The starting design is a nanobody modeled against a TonB family protein from Sphingomonas, with its CDR3 lying along a target strand and its framework reaching toward a helix.

Target sequence: MIAAFVTLLAAMQAQPASIATPPEIDSRPGRPLGVFPYPAEALRRRQEGTTVLSLHVSAKGRVTSCAVSQSSGADSLDQASCTFARTLRYRPARDASGNAVPAPTSFPMHWRLPPG

Starting nanobody: QVQLVESGGGLVQAGGSLRLSCAASGFTFSNAPFWWYRQAPGKEREWVAAISAGGGETWYADSVKGRFTISRDNAKNTVYLQMNSLKPEDTAVYYCNVLVLPGSGEAAFYWGQGTQVTVSA

Modelled complex:
């Protein structure tokens, strides 16, 4: 009896799921947002700008990772942007069959001061 | 265009009351959380109060707890700050602040121009 332990398991690797519908932020009314004060150091130093985040969104619509892809120029604003983004809820990405899948998404956060 | 217009500021004696209004336009009001900030002459701008988009949660700085109340009226697209038992140290320009989530995929803060509150001894 030839007991060949065939390690043909390499043929079981699935292709990455294609994304047909990107993740969309779920901003329906009544979703609580926590307090996101403008960072005190940034207010004192009159810092503003745009932080662009690279997020990963799970198949359940939760943010699972956050990285700064473009800095606002202020570390405190960039850190606050990720803290805020982790509170977001998304409608998840879907593949061509309509199944929810994890996916990356971009999220600009615009920090603005009032004039004067 | 997002616009916030504060009103209701003025001169008041210590112990008095004022109600500030922030009239909002150019975005879906019911989706947006709001803050009041204040800045006294020569001081840093500081957070005073916040209200959730649904209106079910409110938060206050320790210096104003029990004296100030934030509220919102979604039918009038207006946020309020009721200020009772005012003290001279409450003297400041008060700013309305909003986080707008326009469509999917981004967020932005907007500010009003401010309204002056002066509390005399």
């Amino acid at each position: 009896m030839i007991a060949a332990f065939v390690t043909l398991l390499a043929a079981m690797q699935a292709q990455p799921a294609s994304i047909a519908t990107p993740p969309e932020i779920d901003s329906r009314p009544g979703r609580p947002l926590g307090v996101f004060p403008y960072p005190a150091e940034a207010l004192r130093r009159r810092q503003e700008g745009t932080t662009v985040l690279s997020l990963h969104v799970s198949a359940k619509g939760r943010v699972t990772s956050c990285a700064v892809s473009q800095s606002s120029g202020a570390d405190s604003l960039d850190q606050a942007s990720c803290t805020f983004a982790r509170t977001l809820r998304y409608r998840p990405a879907r593949d061509a069959s309509g199944n929810a899948v994890p996916a990356p998404t971009s999220f600009p956060m615009h920090w603005r001061l009032p004039p004067g | 265009q997002v616009q916030l217009v504060e009103s209701g500021g003025g001169l008041v004696q210590a112990g008095g009351s004022l109600r500030l209004s922030c009239a909002a336009s150019g975005f879906t009001f019911s989706n947006a959380p709001f803050w009041w900030y204040r800045q006294a002459p020569g001081k840093e701008r500081e957070w005073v109060a916040a209200i959730s988009a649904g209106g079910g949660e409110t938060w206050y700085a320790d210096s104003v707890k029990g004296r100030f109340t934030i509220s919102r009226d979604n039918a009038k697209n207006t946020v309020y700050l009721q200020m009772n038992s005012l003290k001279p140290e409450d003297t400041a320009v008060y700013y309305c602040n909003v986080l707008v989530l326009p469509g999917s995929g981004e967020a932005a803060f907007y500010w009003g121009q401010g309204t002056q509150v002066t509390v005399s001894a």

Numbering runs sequentially along each chain, without an antibody scheme. All structures and binding effects here are computed, and none has been tested by experiment.

In CDR3, the binder's A107 and F109 form backbone hydrogen bonds with the target strand at P108 and H110. Binder P33, W35 and W59 rest on the target loop at L33, F36 and V35, respectively. In the framework, binder Y37 and R45 meet the target's helical L43, while E44 forms a salt bridge with target R44. Every swap below is in the binder, and each mutant is compared with the current lead, initially this design.

We begin with A107F, at an alanine that packs on target F107 and pairs with the strand backbone. The swap is predicted to weaken binding sharply, and the complex can no longer be modeled with confidence. A residue held so close to the strand probably has no room for a ring.

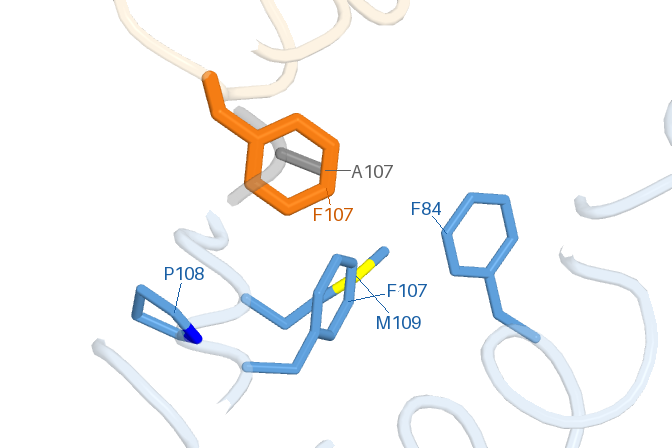
A107F is shown with target F84, F107, P108 and M109, with the old side chain gray, the new one orange and target residues blue. These views use one predicted model apiece and draw its polar contacts as dashes; the description keeps to bonds found in a majority of the models.

A50P replaces a CDR2 alanine that only grazes target V35. It is predicted to strengthen binding and becomes the current lead. The proline packs on V35, as binder P33 now does too, while binder A53 and F109 reach target P32 and P37, respectively. The rigid, nonpolar ring may both fill space beside the valine and settle the nanobody against this loop.

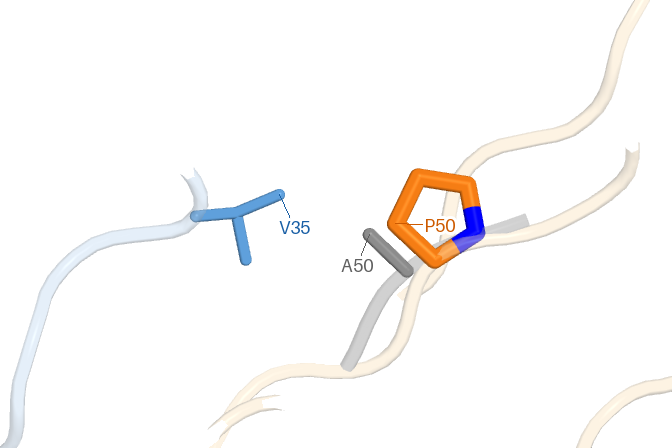
A50P is shown beside target V35.

A107S, made with P50 in place, adds a hydroxyl to the alanine that now lies against target F84 and F107. The model predicts much weaker binding. Serine hydrogen-bonds to the backbone of target P108, but the backbone pairing with that residue and the packing on both phenylalanines disappear. Together with A107F, this suggests a snug site that wants something both small and nonpolar.

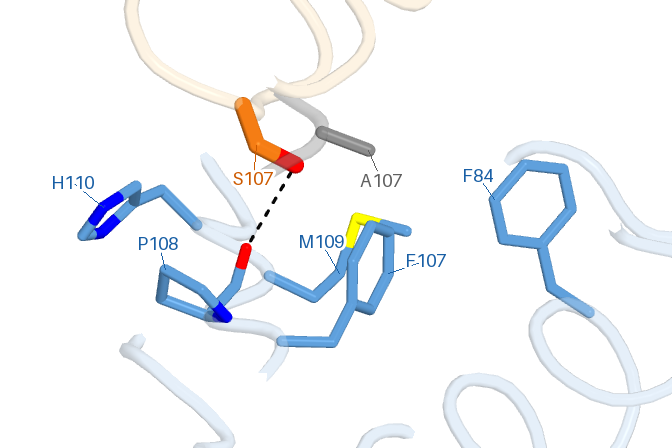
A107S is shown with target F84, F107, P108, M109 and H110.

Y110K exchanges a tyrosine that packs on target R112 and hydrogen-bonds to it. Binding is predicted to weaken greatly. The lysine finds no lasting contact. An aromatic ring is a good partner for arginine, whereas lysine offers no flat face and brings a like charge, which probably explains the loss.

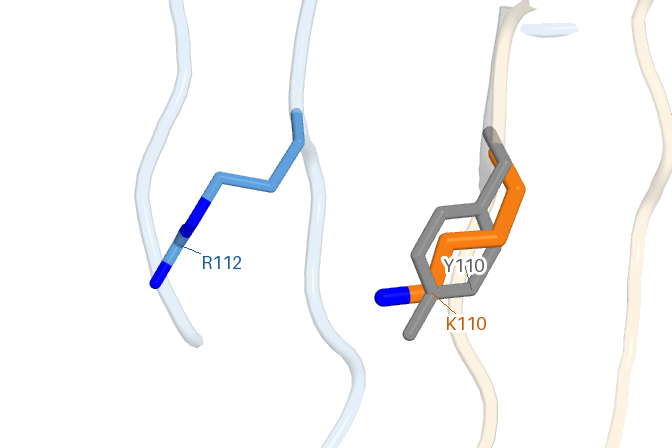
Y110K is shown beside target R112.

L99P alters the CDR3 leucine that packs on the target's helical F84. This mutant is predicted to weaken binding. Proline only brushes target L33 and F84, and binder Y110 stops packing on target R112. New hydrogen bonds from binder N31 to the target backbone at R28, G30 and R31 do not compensate. Proline likely lacks the reach and may also distort CDR3.

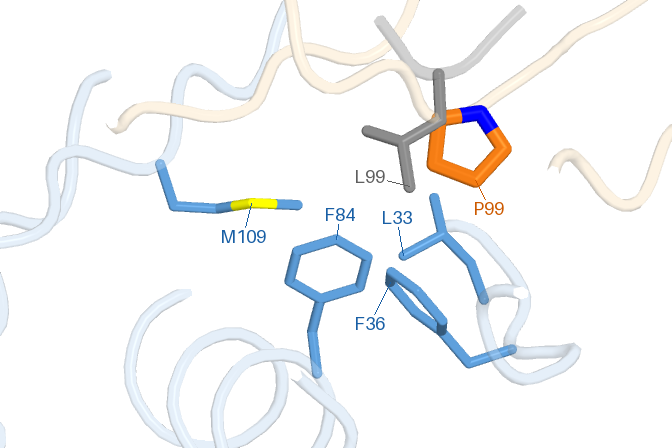
L99P is shown with target L33, F36, F84 and M109.

A108G removes the methyl group that rests on target H110. A large weakening of binding is predicted. Glycine hardly meets the histidine, and the nanobody shifts, gaining a salt bridge from its E106 to target R112 but losing packing on target V35, P37 and L43. The added flexibility may loosen the segment that pairs with the strand.

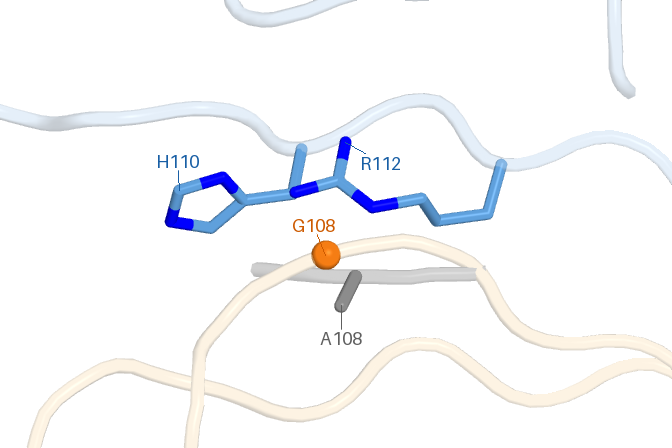
A108G is shown with target H110 and R112.

L99M puts a longer, unbranched side chain in place of the leucine on target F84. The prediction is for weaker binding. Methionine still packs on F84, but the binder's P33, A53 and F109 lose the contacts that arrived with A50P. Hydrophobicity alone seems insufficient, and leucine's shape may help seat the surrounding loops.

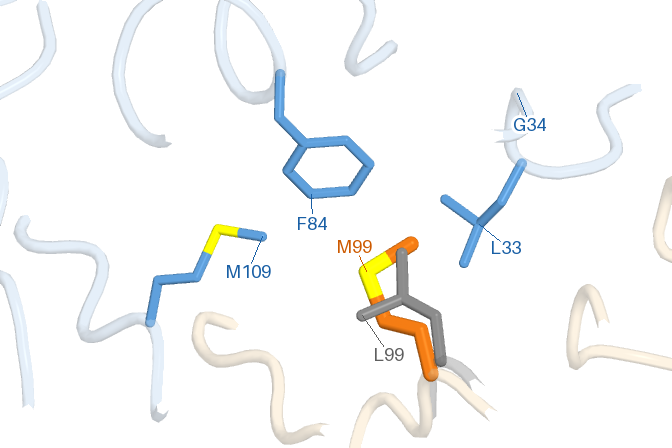
L99M is shown with target L33, G34, F84 and M109.

N31Q lengthens a CDR1 asparagine that lightly touches target S27, P32 and L33. It is predicted to weaken binding markedly. Glutamine only skims S27, and binder P33, A53 and F109 again lose their packing on target V35, P32 and P37, although binder R45 and W47 gain contacts. The faint contacts at this position do not explain so large an effect.

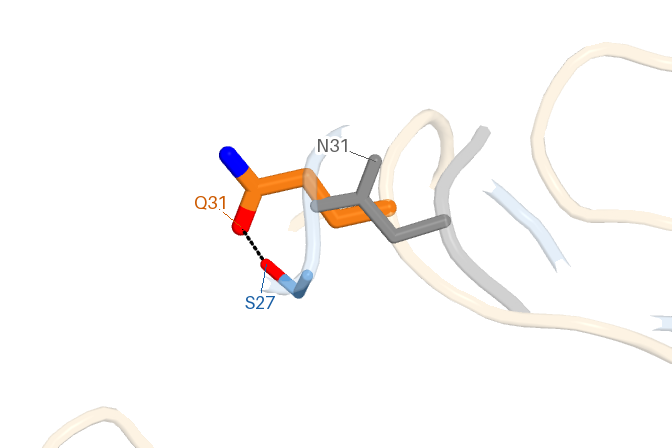
N31Q is shown beside target S27.

F109E introduces an acid where the phenylalanine packs among target P37, Y38, M109 and W111 and pairs with the backbone of target H110. Predicted binding weakens severely, and no reliable binding arrangement emerges. The likely cost is twofold: the ring's packing is gone, and a charge would have to sit among largely nonpolar side chains.

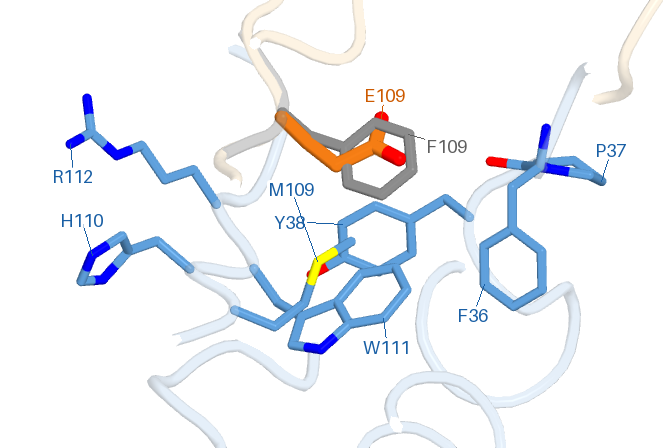
F109E is shown with target P37, Y38, M109, H110 and W111.

L101N changes a CDR3 leucine lying on target I25 and L33. The swap is predicted to weaken binding. Asparagine is similar in size but keeps no consistent contact, presumably because its polar amide gains little from these aliphatic neighbors.

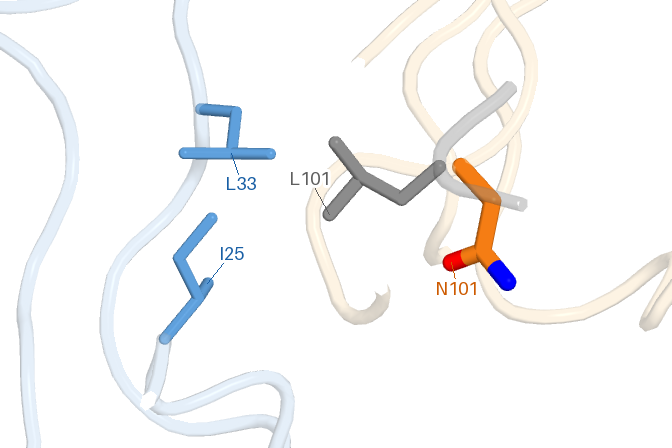
L101N is shown with target I25 and L33.

P102R replaces a CDR3 proline that has no persistent contact with the target. Binding is predicted to strengthen, so this mutant, carrying both P50 and R102, becomes the current lead. The arginine itself only grazes target I25. Elsewhere, binder L101 gains packing on target L88, and binder A53 both packs on target L33 and forms a backbone hydrogen bond with it. The benefit looks indirect, perhaps because removing the proline lets CDR3 relax into a better fit.

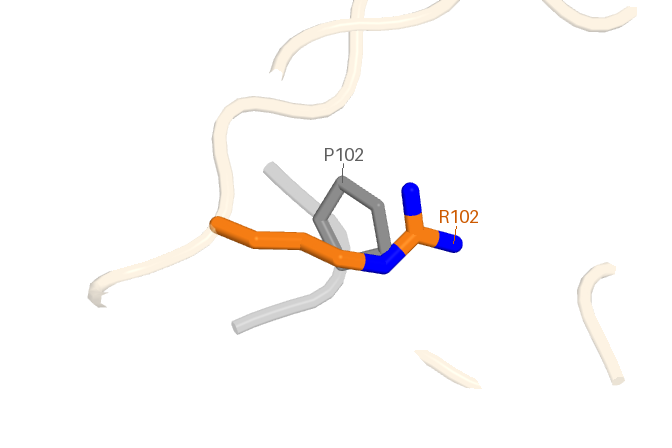
P102R is shown with no target residue near enough to be drawn.

A108L enlarges the alanine on target H110 in this new lead. It is predicted to weaken binding substantially. Leucine still packs on the histidine and a few contacts appear elsewhere, but binder A53 loses its hold on target L33, and binder P33 leaves target G34. With glycine also disfavored, alanine may be just large enough to support the strand pairing without displacing the nanobody.

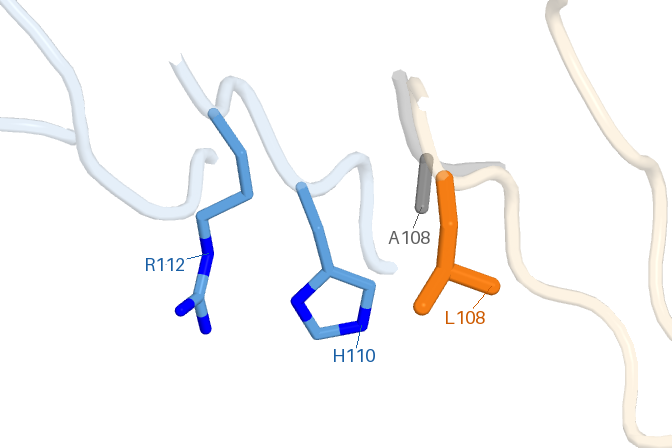
A108L is shown with target H110 and R112.

L99F places an aromatic ring where leucine meets target F84. The model predicts weakened binding. Phenylalanine packs on target L33 and M109 as well as F84, so the contacts alone do not account for the result. Since proline and methionine also fall short, an exact fit probably matters more here than added surface.

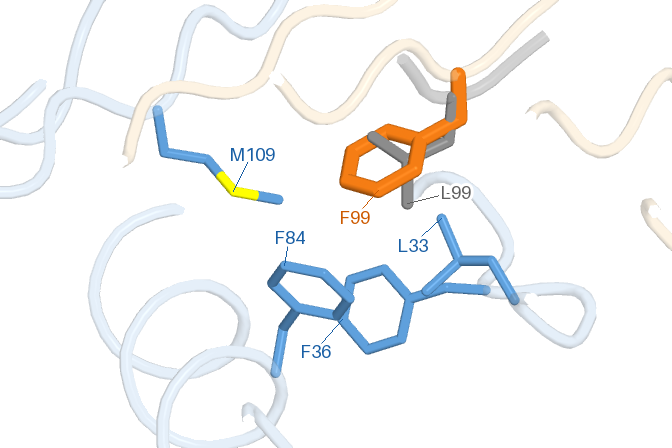
L99F is shown with target L33, F36, F84 and M109.

W35M replaces the tryptophan spread across target V35, F36 and P37. Predicted binding is essentially unchanged, and the current lead keeps its tryptophan. Methionine packs only on P37, while binder Y37 gains a hydrogen bond to the backbone of target Y38. That bond may offset the lost packing, or the large ring may contribute less than its footprint suggests.

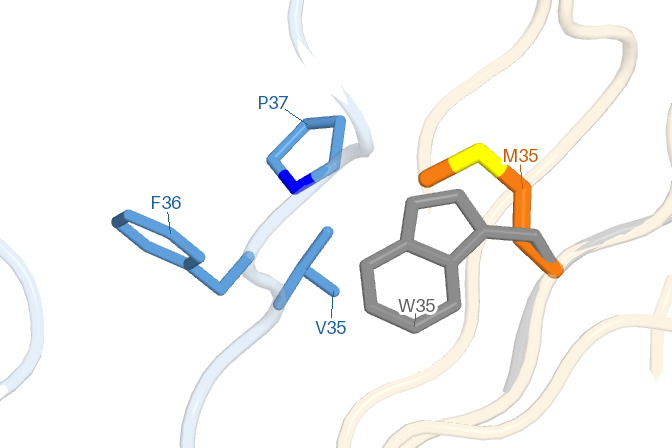
W35M is shown with target V35, F36 and P37.

P50R puts a long, charged side chain in place of the proline on target V35. This is predicted to weaken binding. Arginine still packs on the valine, yet binder A53 loses its packing and hydrogen bond with target L33, and binder P33 loses target G34. Touching V35 is apparently only part of what the proline does.

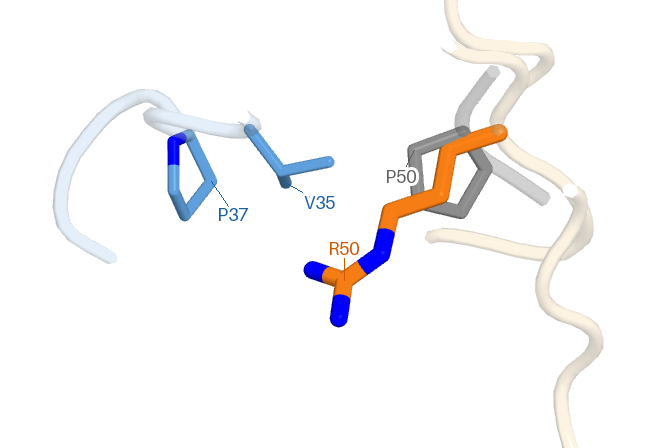
P50R is shown with target V35 and P37.

P50G takes away the side chain that packs on target V35 altogether. Weaker binding is the predicted result. Glycine makes no stable contact, and the same interactions with target L33 and G34 vanish, despite new packing on target S27 and M109. A flexible residue probably cannot hold CDR2 as the proline does.

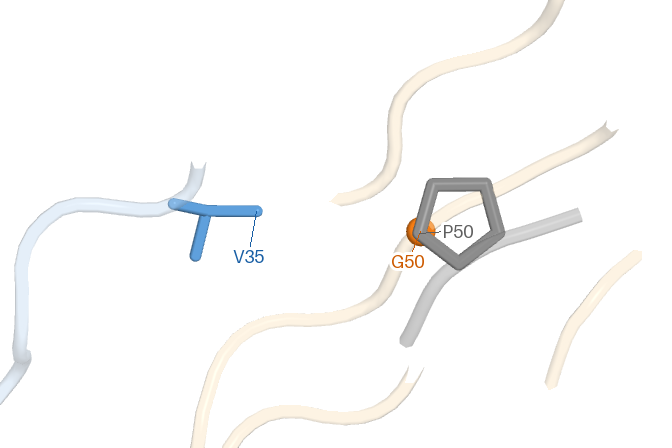
P50G is shown beside target V35.

P50A swaps the proline on target V35 back to the original alanine, with R102 retained. The reversal is predicted to weaken binding. Alanine just brushes target G34, and binder A53 and P33 again lose their contacts with target L33 and G34. So proline still helps alongside R102, and the loss shared by all three replacements suggests that it positions its neighbors.

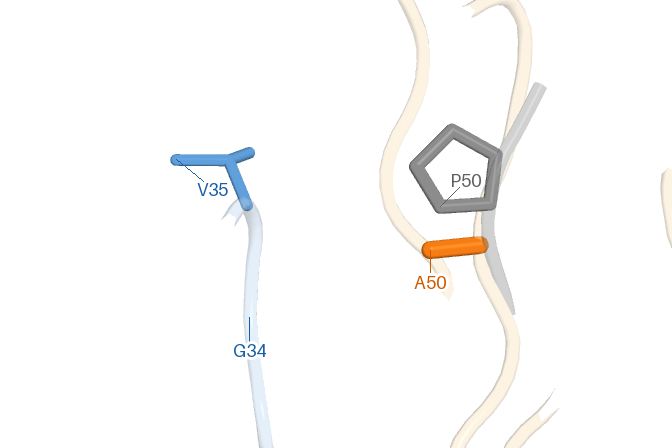
P50A is shown with target G34 and V35.

G103F adds a ring to a CDR3 glycine whose backbone hydrogen-bonds with that of target I25. No appreciable change in binding is predicted, and the current lead stands. Phenylalanine keeps the bond and packs on target E24. There seems to be room here, but little to gain from laying a nonpolar ring on a charged loop residue.

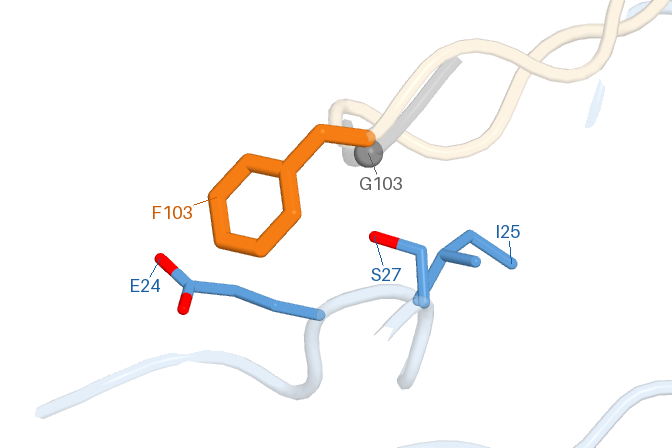
G103F is shown with target E24, I25 and S27.

The best design overall carries A50P and P102R. It is predicted to bind far more strongly than the starting nanobody, and its interface is modeled with confidence.

Final nanobody: QVQLVESGGGLVQAGGSLRLSCAASGFTFSNAPFWWYRQAPGKEREWVAPISAGGGETWYADSVKGRFTISRDNAKNTVYLQMNSLKPEDTAVYYCNVLVLRGSGEAAFYWGQGTQVTVSA

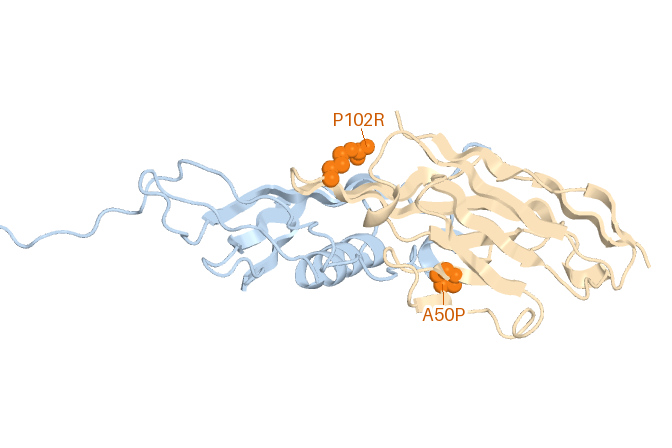
The whole final complex is shown with the target pale blue, the binder pale orange and the side chains that differ from the start as orange spheres.

For this target, the predictions favor a CDR3 that pairs backbone to backbone with the strand at target P108 and H110. That segment of the binder does best with alanines at 107 and 108, a phenylalanine at 109 against target P37, Y38 and W111, and a tyrosine at 110 against target R112. Binder leucines at 99 and 101 suit the nonpolar surface formed by target I25, L33, F84, L88 and F107. Binder P50 is preferred against target V35, and arginine over proline at binder 102, both apparently helping other residues to seat. The binder's framework residues Y37, E44, R45 and W111 extend the contact to target L43, R44, L113 and P114, though none was varied.

The models argue against bulk or polarity at binder 107, glycine or bulk at 108, an acid at 109, lysine at 110 and a polar residue at 101. They also disfavor reshaping binder L99 or lengthening N31. Methionine at binder 35 and phenylalanine at 103 are tolerated without predicted gain. Throughout, a new contact seems worth having only if the fit along the target's strand and its P32–P37 loop is preserved.